User: Which surface does my nanobody cover on its target, a bacterial nucleotidyltransferase domain-containing protein?

Target: MVAAESEIVVIALIVDNTVQIAELCRRQIVRKLEVFGSATTDRFDSATSDVDMIVDLEPYSDDIADRYLDLAYGLEEILGRSVDLITSRSIRNPYFRLAVDSQRETVYEDVNREAAA

Starting nanobody: EVQLVESGGGLVRAGGSLRLSCAASLRTLDDYDIAVGWFRQDPGKEREFVAAIFGSRGRTSYPDSVKGRFTISKDNARNAVYLQMNNLKPEDTAVYYCAVNRGLTTRPEFYDYWGQGTQVTVSS

Backbone model:
Amino acid sequence: MVAAESEIVVIALIVDNTVQIAELCRRQIVRKLEVFGSATTDRFDSATSDVDMIVDLEPYSDDIADRYLDLAYGLEEILGRSVDLITSRSIRNPYFRLAVDSQRETVYEDVNREAAA
Amino acid sequence: EVQLVESGGGLVRAGGSLRLSCAASLRTLDDYDIAVGWFRQDPGKEREFVAAIFGSRGRTSYPDSVKGRFTISKDNARNAVYLQMNNLKPEDTAVYYCAVNRGLTTRPEFYDYWGQGTQVTVSS
């Protein structure tokens, strides 16, 4: 069996809604949106699990809180469950960063923008 | 560095109201990338998100458990944030903490600065 299909670690809930998620991300000027935690494993419980996400919303301006909240609410509507949305800027704890880096998977990325500041 | 001081806790009967205050030592509360949150904690449990006010435009967020009963607000002239708690229930009994984050999240582990907490006790 080719390993490519076995390397897909993002749950079907995310994959089935990729178009709607991408449209929302474009509207909120998202640079990159990722999932982490149980949504990247077979331990995800479709009935009860929250979805953990990291978003890069750089650069920030005075509308950033609106973009963040509208994105969070939109993702919850698309996915039909609670979304725990964390901005890349809020990840300052190096131990948390290391723990997350090994289990984060990209859901949306704006290929027309550089991810680095 | 930000110092946060909560006040306004106390004992109140169920159905009553309290107003908590959080005074900050700096004017960082008006920046557009700042979240000020209220959290509460029972002994032996993790801190629970209660309310947040985001950015200079002051968008607010609440979990369902307090929505409609609690209101967060800020006073930029006094560099303070308030939590108005109405129709209090015994399950609202907890230590309440004010916290600040430069990342627009409601997760307590990403809040950089915390107050010492104020006790709220709701009796039946």
């Amino acid at each position: 069996m080719v390993a490519a299909e076995s390397e897909i670690v993002v749950i079907a809930l995310i994959v089935d809604n990729t178009v709607q998620i991408a449209e929302l991300c474009r509207r909120q000027i998202v640079r990159k949106l990722e999932v982490f935690g149980s949504a990247t494993t077979d331990r995800f419980d479709s009935a009860t699990s929250d979805v953990d996400m990291i978003v890069d919303l750089e650069p920030y301006s005075d509308d950033i809180a609106d973009r963040y909240l509208d994105l969070a609410y939109g993702l919850e509507e698309i996915l039909g469950r609670s979304v725990d949305l964390i901005t890349s800027r809020s990840i300052r704890n190096p131990y948390f960063r290391l723990a997350v880096d090994s289990q984060r998977e990209t859901v949306y990325e704006d290929v027309n923008r550089e991810a680095a500041a | 560095e930000v110092q946060l001081v909560e006040s306004g806790g106390g004992l109140v009967r169920a159905g009553g109201s309290l107003r908590l205050s959080c005074a900050a030592s700096l004017r960082t509360l008006d920046d557009y990338d700042i979240a000020v949150g209220w959290f509460r904690q029972d002994p032996g449990k993790e801190r629970e998100f209660v309310a947040a006010i985001f950015g200079s435009r002051g968008r607010t967020s609440y979990p369902d458990s307090v929505k409609g009963r609690f209101t967060i607000s800020k006073d930029n002239a006094r560099n303070a944030v308030y939590l108005q708690m109405n129709n209090l229930k015994p399950e609202d009994t907890a230590v309440y903490y004010c916290a600040v984050n430069r990342g627009l999240t409601t997760r307590p582990e990403f809040y950089d600065y915390w107050g010492q907490g104020t006790q709220v006790t709701v009796s039946s």

Advisor: It covers a target helix bearing acidic Asp66 and Asp70 beside hydrophobic Tyr68 and Leu69, the preceding loop, strands around Ile86, and a basic patch at Arg89 and Arg92. Numbering is sequential along each chain, not an antibody scheme. Every structure and binding outcome here is computed, not measured.

User: What does Arg57 to Gly do in the binder's CDR2?

Advisor: Arg57 forms salt bridges with target Asp62 and Asp66, hydrogen-bonds to the Asp62 backbone and rests against Asp63. In silico, the design underperforms the parent sequence, meaning the best so far. It has no reliable pose, possibly because this acidic patch needs a positive partner.

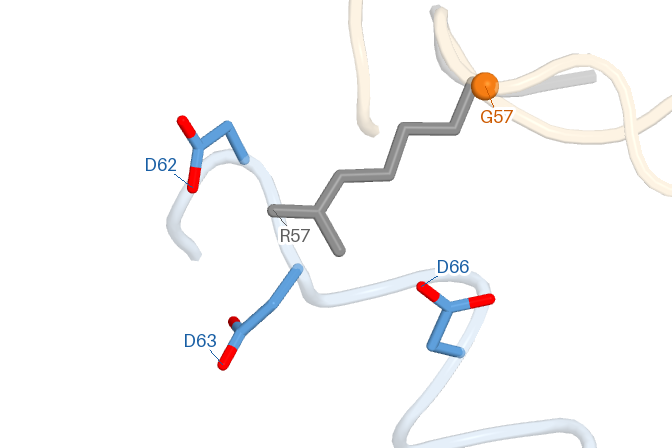
Arg57 to Gly, with the old side chain gray, the new residue orange, and target Asp62, Asp63 and Asp66 blue. These views use one predicted model apiece and draw its polar contacts as dashes; the description keeps to bonds found in a majority of the models.

User: And Arg59 to Leu?

Advisor: Arg59 pairs with target Asp66 and Asp70 and lies against Leu69. This design underperforms by a wide margin and cannot be placed confidently. Leucine is hydrophobic, so it probably cannot replace those salt bridges.

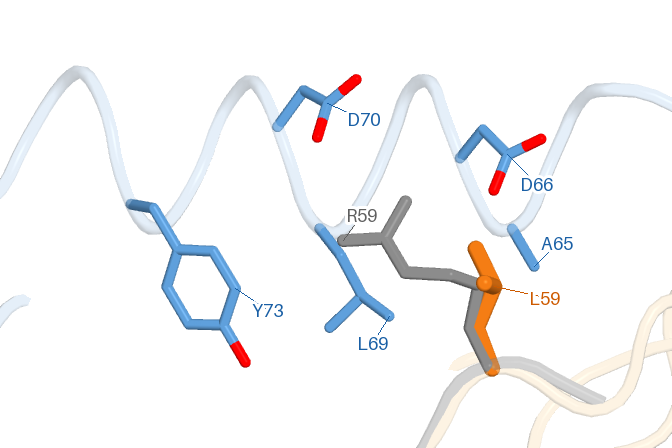
Arg59 to Leu, overlaid on the earlier pose, near target Asp66, Leu69 and Asp70.

User: What about Arg102 to Glu in CDR3?

Advisor: Arg102 makes a backbone hydrogen bond with target Arg92. Predicted performance is about level, so the edit is not kept. Glutamate forms a salt bridge with Arg92, apparently too little gain by itself.

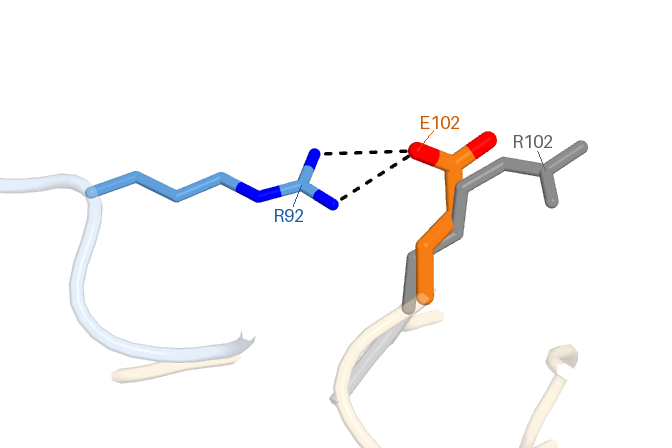
Arg102 to Glu beside target Arg92.

User: Ser56 to Gly?

Advisor: Ser56 only grazes target Asp62. The design roughly matches the parent sequence, which stays. Glycine's contact is equally faint, suggesting the hydroxyl contributes little.

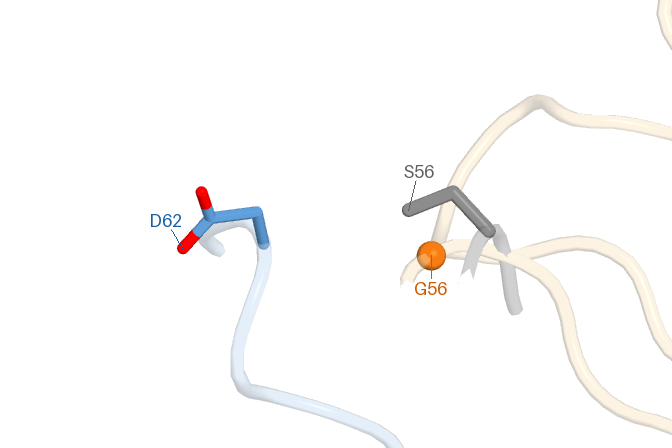
Ser56 to Gly beside target Asp62.

User: And Ser56 to Tyr?

Advisor: Starting from the same marginal contact with target Asp62, this design underperforms. No dependable pose emerges; perhaps the loop has little room for a ring.

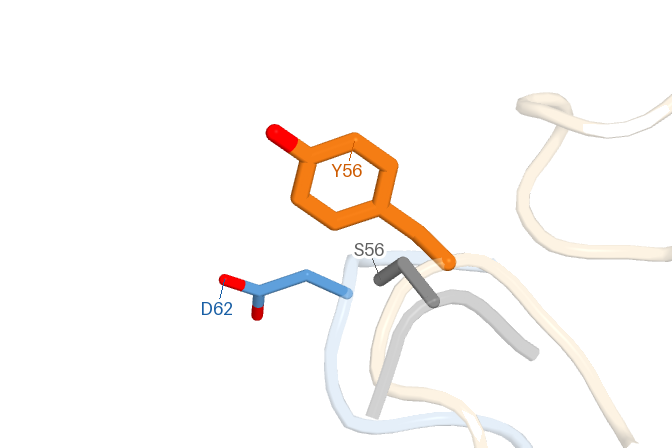
Ser56 to Tyr beside target Asp62.

User: How does Asp33 to Tyr fare in CDR1?

Advisor: Asp33 sits against target Tyr60 and forms a salt bridge with Arg89. The edit underperforms in silico. Its placement is uncertain, so contacts cannot explain why.

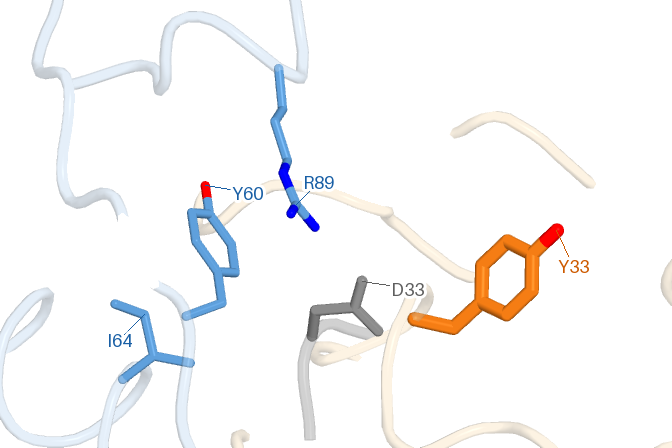
Asp33 to Tyr near target Tyr60, Ile64 and Arg89.

User: Tyr32 to Asp?

Advisor: Tyr32 lies along target Tyr60, Ser61 and Asp62, hydrogen-bonding to the Tyr60 backbone. The result is essentially unchanged, and tyrosine stays. Aspartate loses Tyr60 but bonds to the Asp62 backbone, while binder Arg57 settles against Asp62. These changes may cancel out.

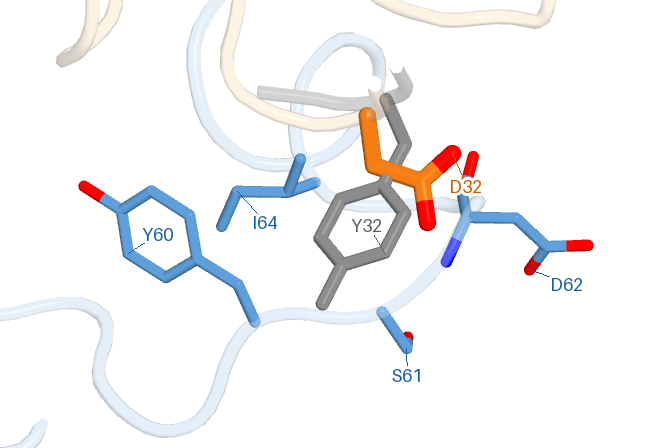
Tyr32 to Asp along target Tyr60, Ser61 and Asp62.

User: What about Asp33 to Trp?

Advisor: This again replaces the aspartate touching target Tyr60 and Arg89. The design outperforms in silico and becomes the parent sequence. Tryptophan has no stable target contact, but binder Ile34 now meets target Tyr60, binder Arg59 reaches target Ala65, and binder Asn101 hydrogen-bonds to target Ser90. Binder Tyr32 loses its packing along the loop. The benefit may come indirectly, from this rearrangement.

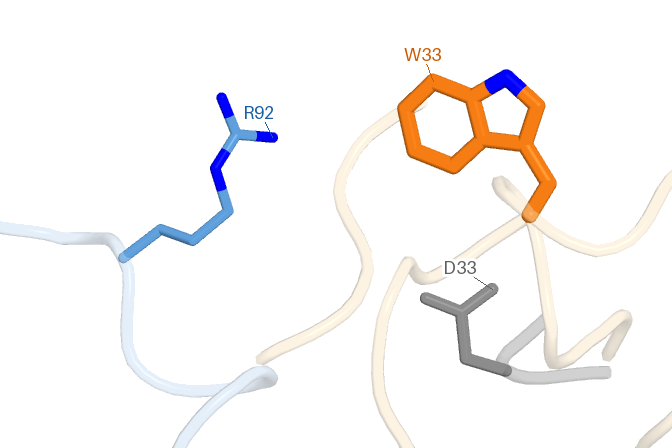
Asp33 to Trp, with the old binder overlaid on the new pose and target Arg92 drawn.

User: What if Phe54 to Ile, Ser56 to Leu and Arg57 to Asn come together?

Advisor: Phe54 covers target Tyr68 and Leu69, Ser56 brushes target Asp62, and Arg57 touches target Asp63 and pairs with Asp66. The combination underperforms heavily, with no trustworthy pose. Losing both aromatic packing and positive charge is a plausible cause, though no single edit can be blamed.

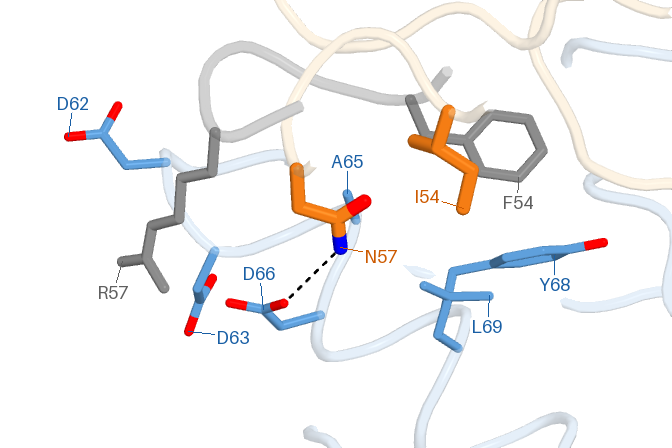
Phe54 to Ile and Arg57 to Asn near target Asp63, Asp66, Tyr68 and Leu69.

User: Asn101 to Leu?

Advisor: Asn101 hydrogen-bonds to target Ser90. This design also greatly underperforms and lacks a reliable pose. Leucine's side chain cannot make that bond, which may matter with CDR3 as it stands.

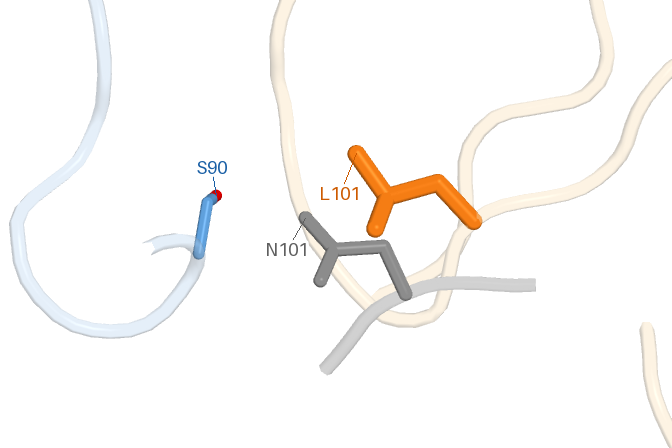
Asn101 to Leu beside target Ser90.

User: And Asn101 to Leu with Arg102 to Glu and Leu104 to Phe?

Advisor: Asn101 bonds to target Ser90, while Arg102 rests against target Arg89 and Arg92, close to the latter's like charge. Leu104 touches target Tyr60, Ala65, Tyr68 and Thr87, with backbone hydrogen bonds to Thr87 and Ser90. Together the edits outperform the parent sequence in silico, and all are carried forward.

Leu101 now rests on target Ser90, and Glu102 forms a salt bridge with target Arg92. Phe104 keeps the backbone bonds and nestles among target Ile64, Ala65, Tyr68 and Thr87. In the binder, Tyr32 regains its loop packing, while Ile34, Arg59 and Phe110 give up some contact. Charge matching and fuller packing may cooperate, but phenylalanine is not tested alone, so the credit belongs to the set. The effect of Leu101 evidently depends on its neighbors.

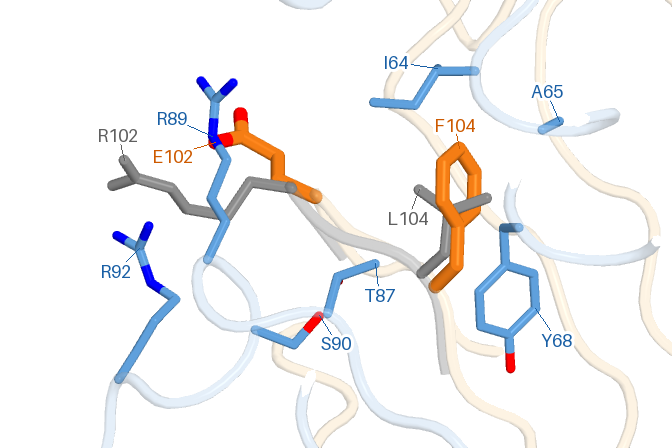
Leu104 to Phe and Arg102 to Glu near target Ile64, Tyr68, Thr87 and Arg92.

User: What does Phe110 to Leu do?

Advisor: Phe110 contacts target Ile86, Ile91 and Phe96. Leucine outperforms it in silico and joins the parent sequence. It keeps Ile86 and Phe96 but loses Ile91. A smaller hydrophobic group may fit more easily, though the contacts alone do not explain the gain.

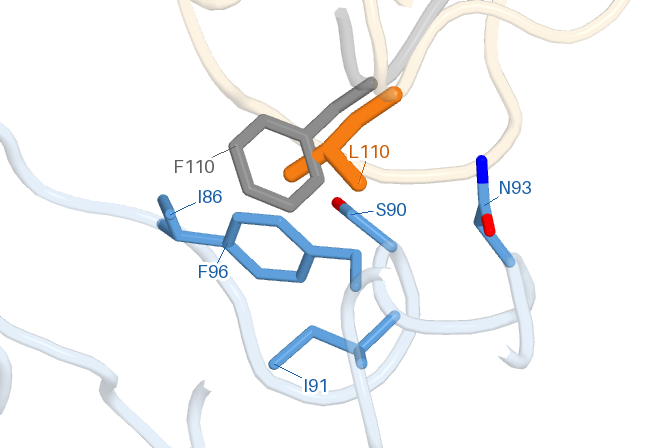
Phe110 to Leu near target Ile86, Ile91 and Phe96.

User: Arg57 to Lys?

Advisor: Here Arg57 pairs with target Asp62 and Asp66 and touches Asp63. The designs come out about even, so arginine remains. Lysine only skims Asp62 and Asp66, suggesting that nearby positive charge matters more than exact salt bridges.

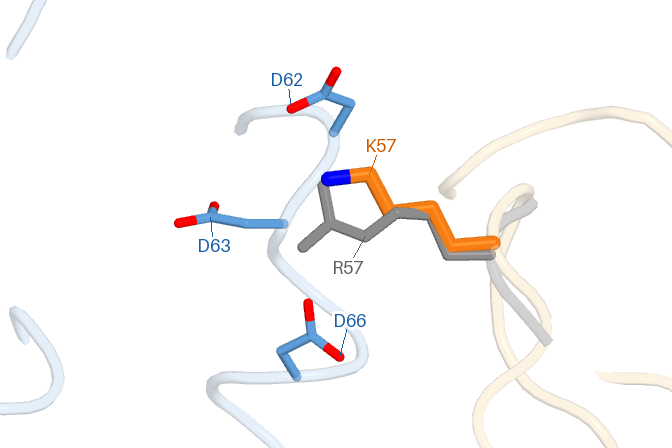
Arg57 to Lys near target Asp62, Asp63 and Asp66.

User: How about Trp33 to Gln?

Advisor: In the current parent sequence, Trp33 leans on target Tyr60 and Arg89. The edit outperforms in silico and is kept. Glutamine retains Tyr60 and hydrogen-bonds to Arg89, whose charged tip probably suits an amide better than a bulky ring.

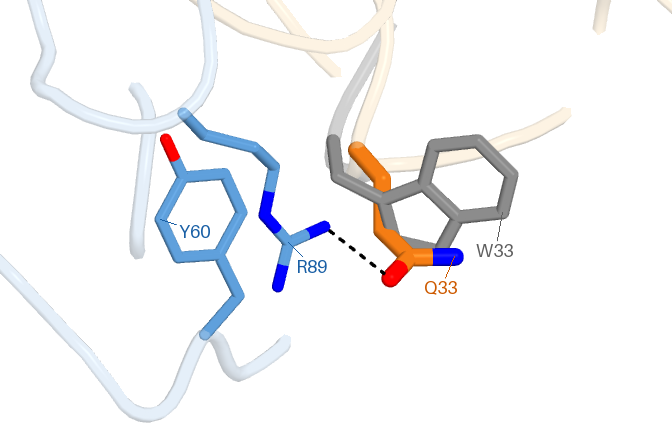
Trp33 to Gln beside target Tyr60 and Arg89.

User: What about Gln33 to Asp, Arg59 to Lys and Phe104 to Val?

Advisor: Gln33 engages target Tyr60 and Arg89; Arg59 spans target Ala65, Asp66, Leu69 and Asp70; and Phe104 contacts target Ile64, Ala65, Tyr68, Thr87 and Ser90. The design underperforms sharply.

Asp33 has no lasting contact, and Lys59 keeps only target Leu69. Val104 shifts to target Ala72 and a backbone bond with Leu85. Binder Phe54, Arg57 and Leu101 lose packing too. The interface appears to slip, though the edits' separate effects are unknown.

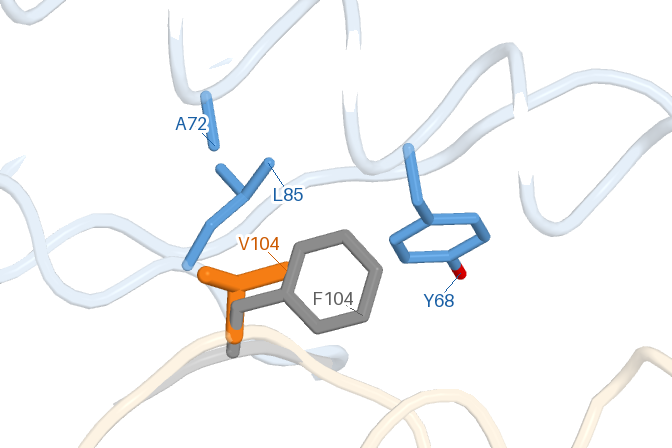
Phe104 to Val, with the old binder overlaid on the new pose, near target Tyr68, Ala72 and Leu85.

User: And Tyr32 to Asp, Gln33 to Asp and Thr105 to Gly?

Advisor: Tyr32 lines target Tyr60, Ser61, Asp62 and Ile64, Gln33 meets target Tyr60 and Arg89, and Thr105 touches target Ile86. This combination underperforms and is dropped.

Asp32 keeps only target Asp62, Asp33 retains target Tyr60 and pairs with Arg89, and Gly105 makes a backbone bond to target Tyr68. Binder Leu110 gains target Ser90, but binder Arg59 and Arg107 lose target Ala65 and Ile86, respectively. Lost packing and added negative charge near an acidic loop may outweigh the new bonds.

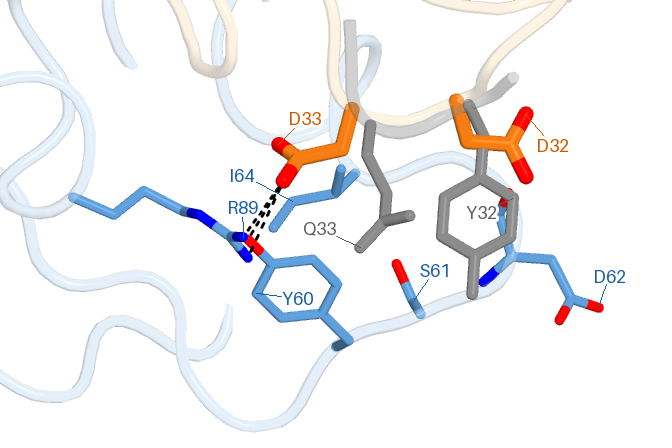
Tyr32 to Asp and Gln33 to Asp near target Tyr60, Asp62 and Arg89.

User: Which design is best overall?

Advisor: The one carrying Asp33 to Gln, Asn101 to Leu, Arg102 to Glu, Leu104 to Phe and Phe110 to Leu. It far outperforms the start in silico, with a confidently predicted interface.

Final nanobody: EVQLVESGGGLVRAGGSLRLSCAASLRTLDDYQIAVGWFRQDPGKEREFVAAIFGSRGRTSYPDSVKGRFTISKDNARNAVYLQMNNLKPEDTAVYYCAVLEGFTTRPELYDYWGQGTQVTVSS

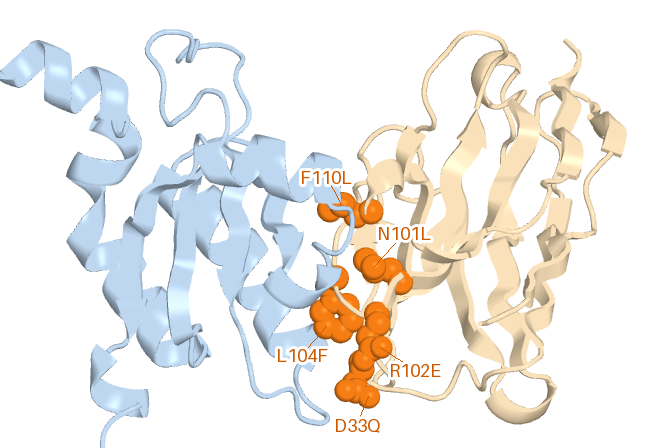
The final complex, with the target pale blue, the binder pale orange, and side chains that differ from the start as orange spheres.

User: What does this target want from a binder?

Advisor: The predictions favor positive charge facing the target's acidic helix and loop, with Arg at binder position 59 and Arg or Lys at 57. Opposite target Arg89 and Arg92, they favor polar Gln33 and, together with Leu101 and Phe104, acidic Glu102. Binder Arg107 pairs with target Asp52 and Asp84, and binder Asp112 with target Arg92, although neither position is varied.

The favored packing puts binder Phe54 and Phe104 around target Tyr68, binder Leu110 on target Ile86 and Phe96, and the CDR3 backbone against target Thr87 and Ser90. The predictions disfavor neutralizing the CDR2 arginines, tyrosine at binder positions 33 or 56, Leu101 without its accompanying edits, and the combinations that shrink Phe54 or Phe104 or put aspartate at both 32 and 33.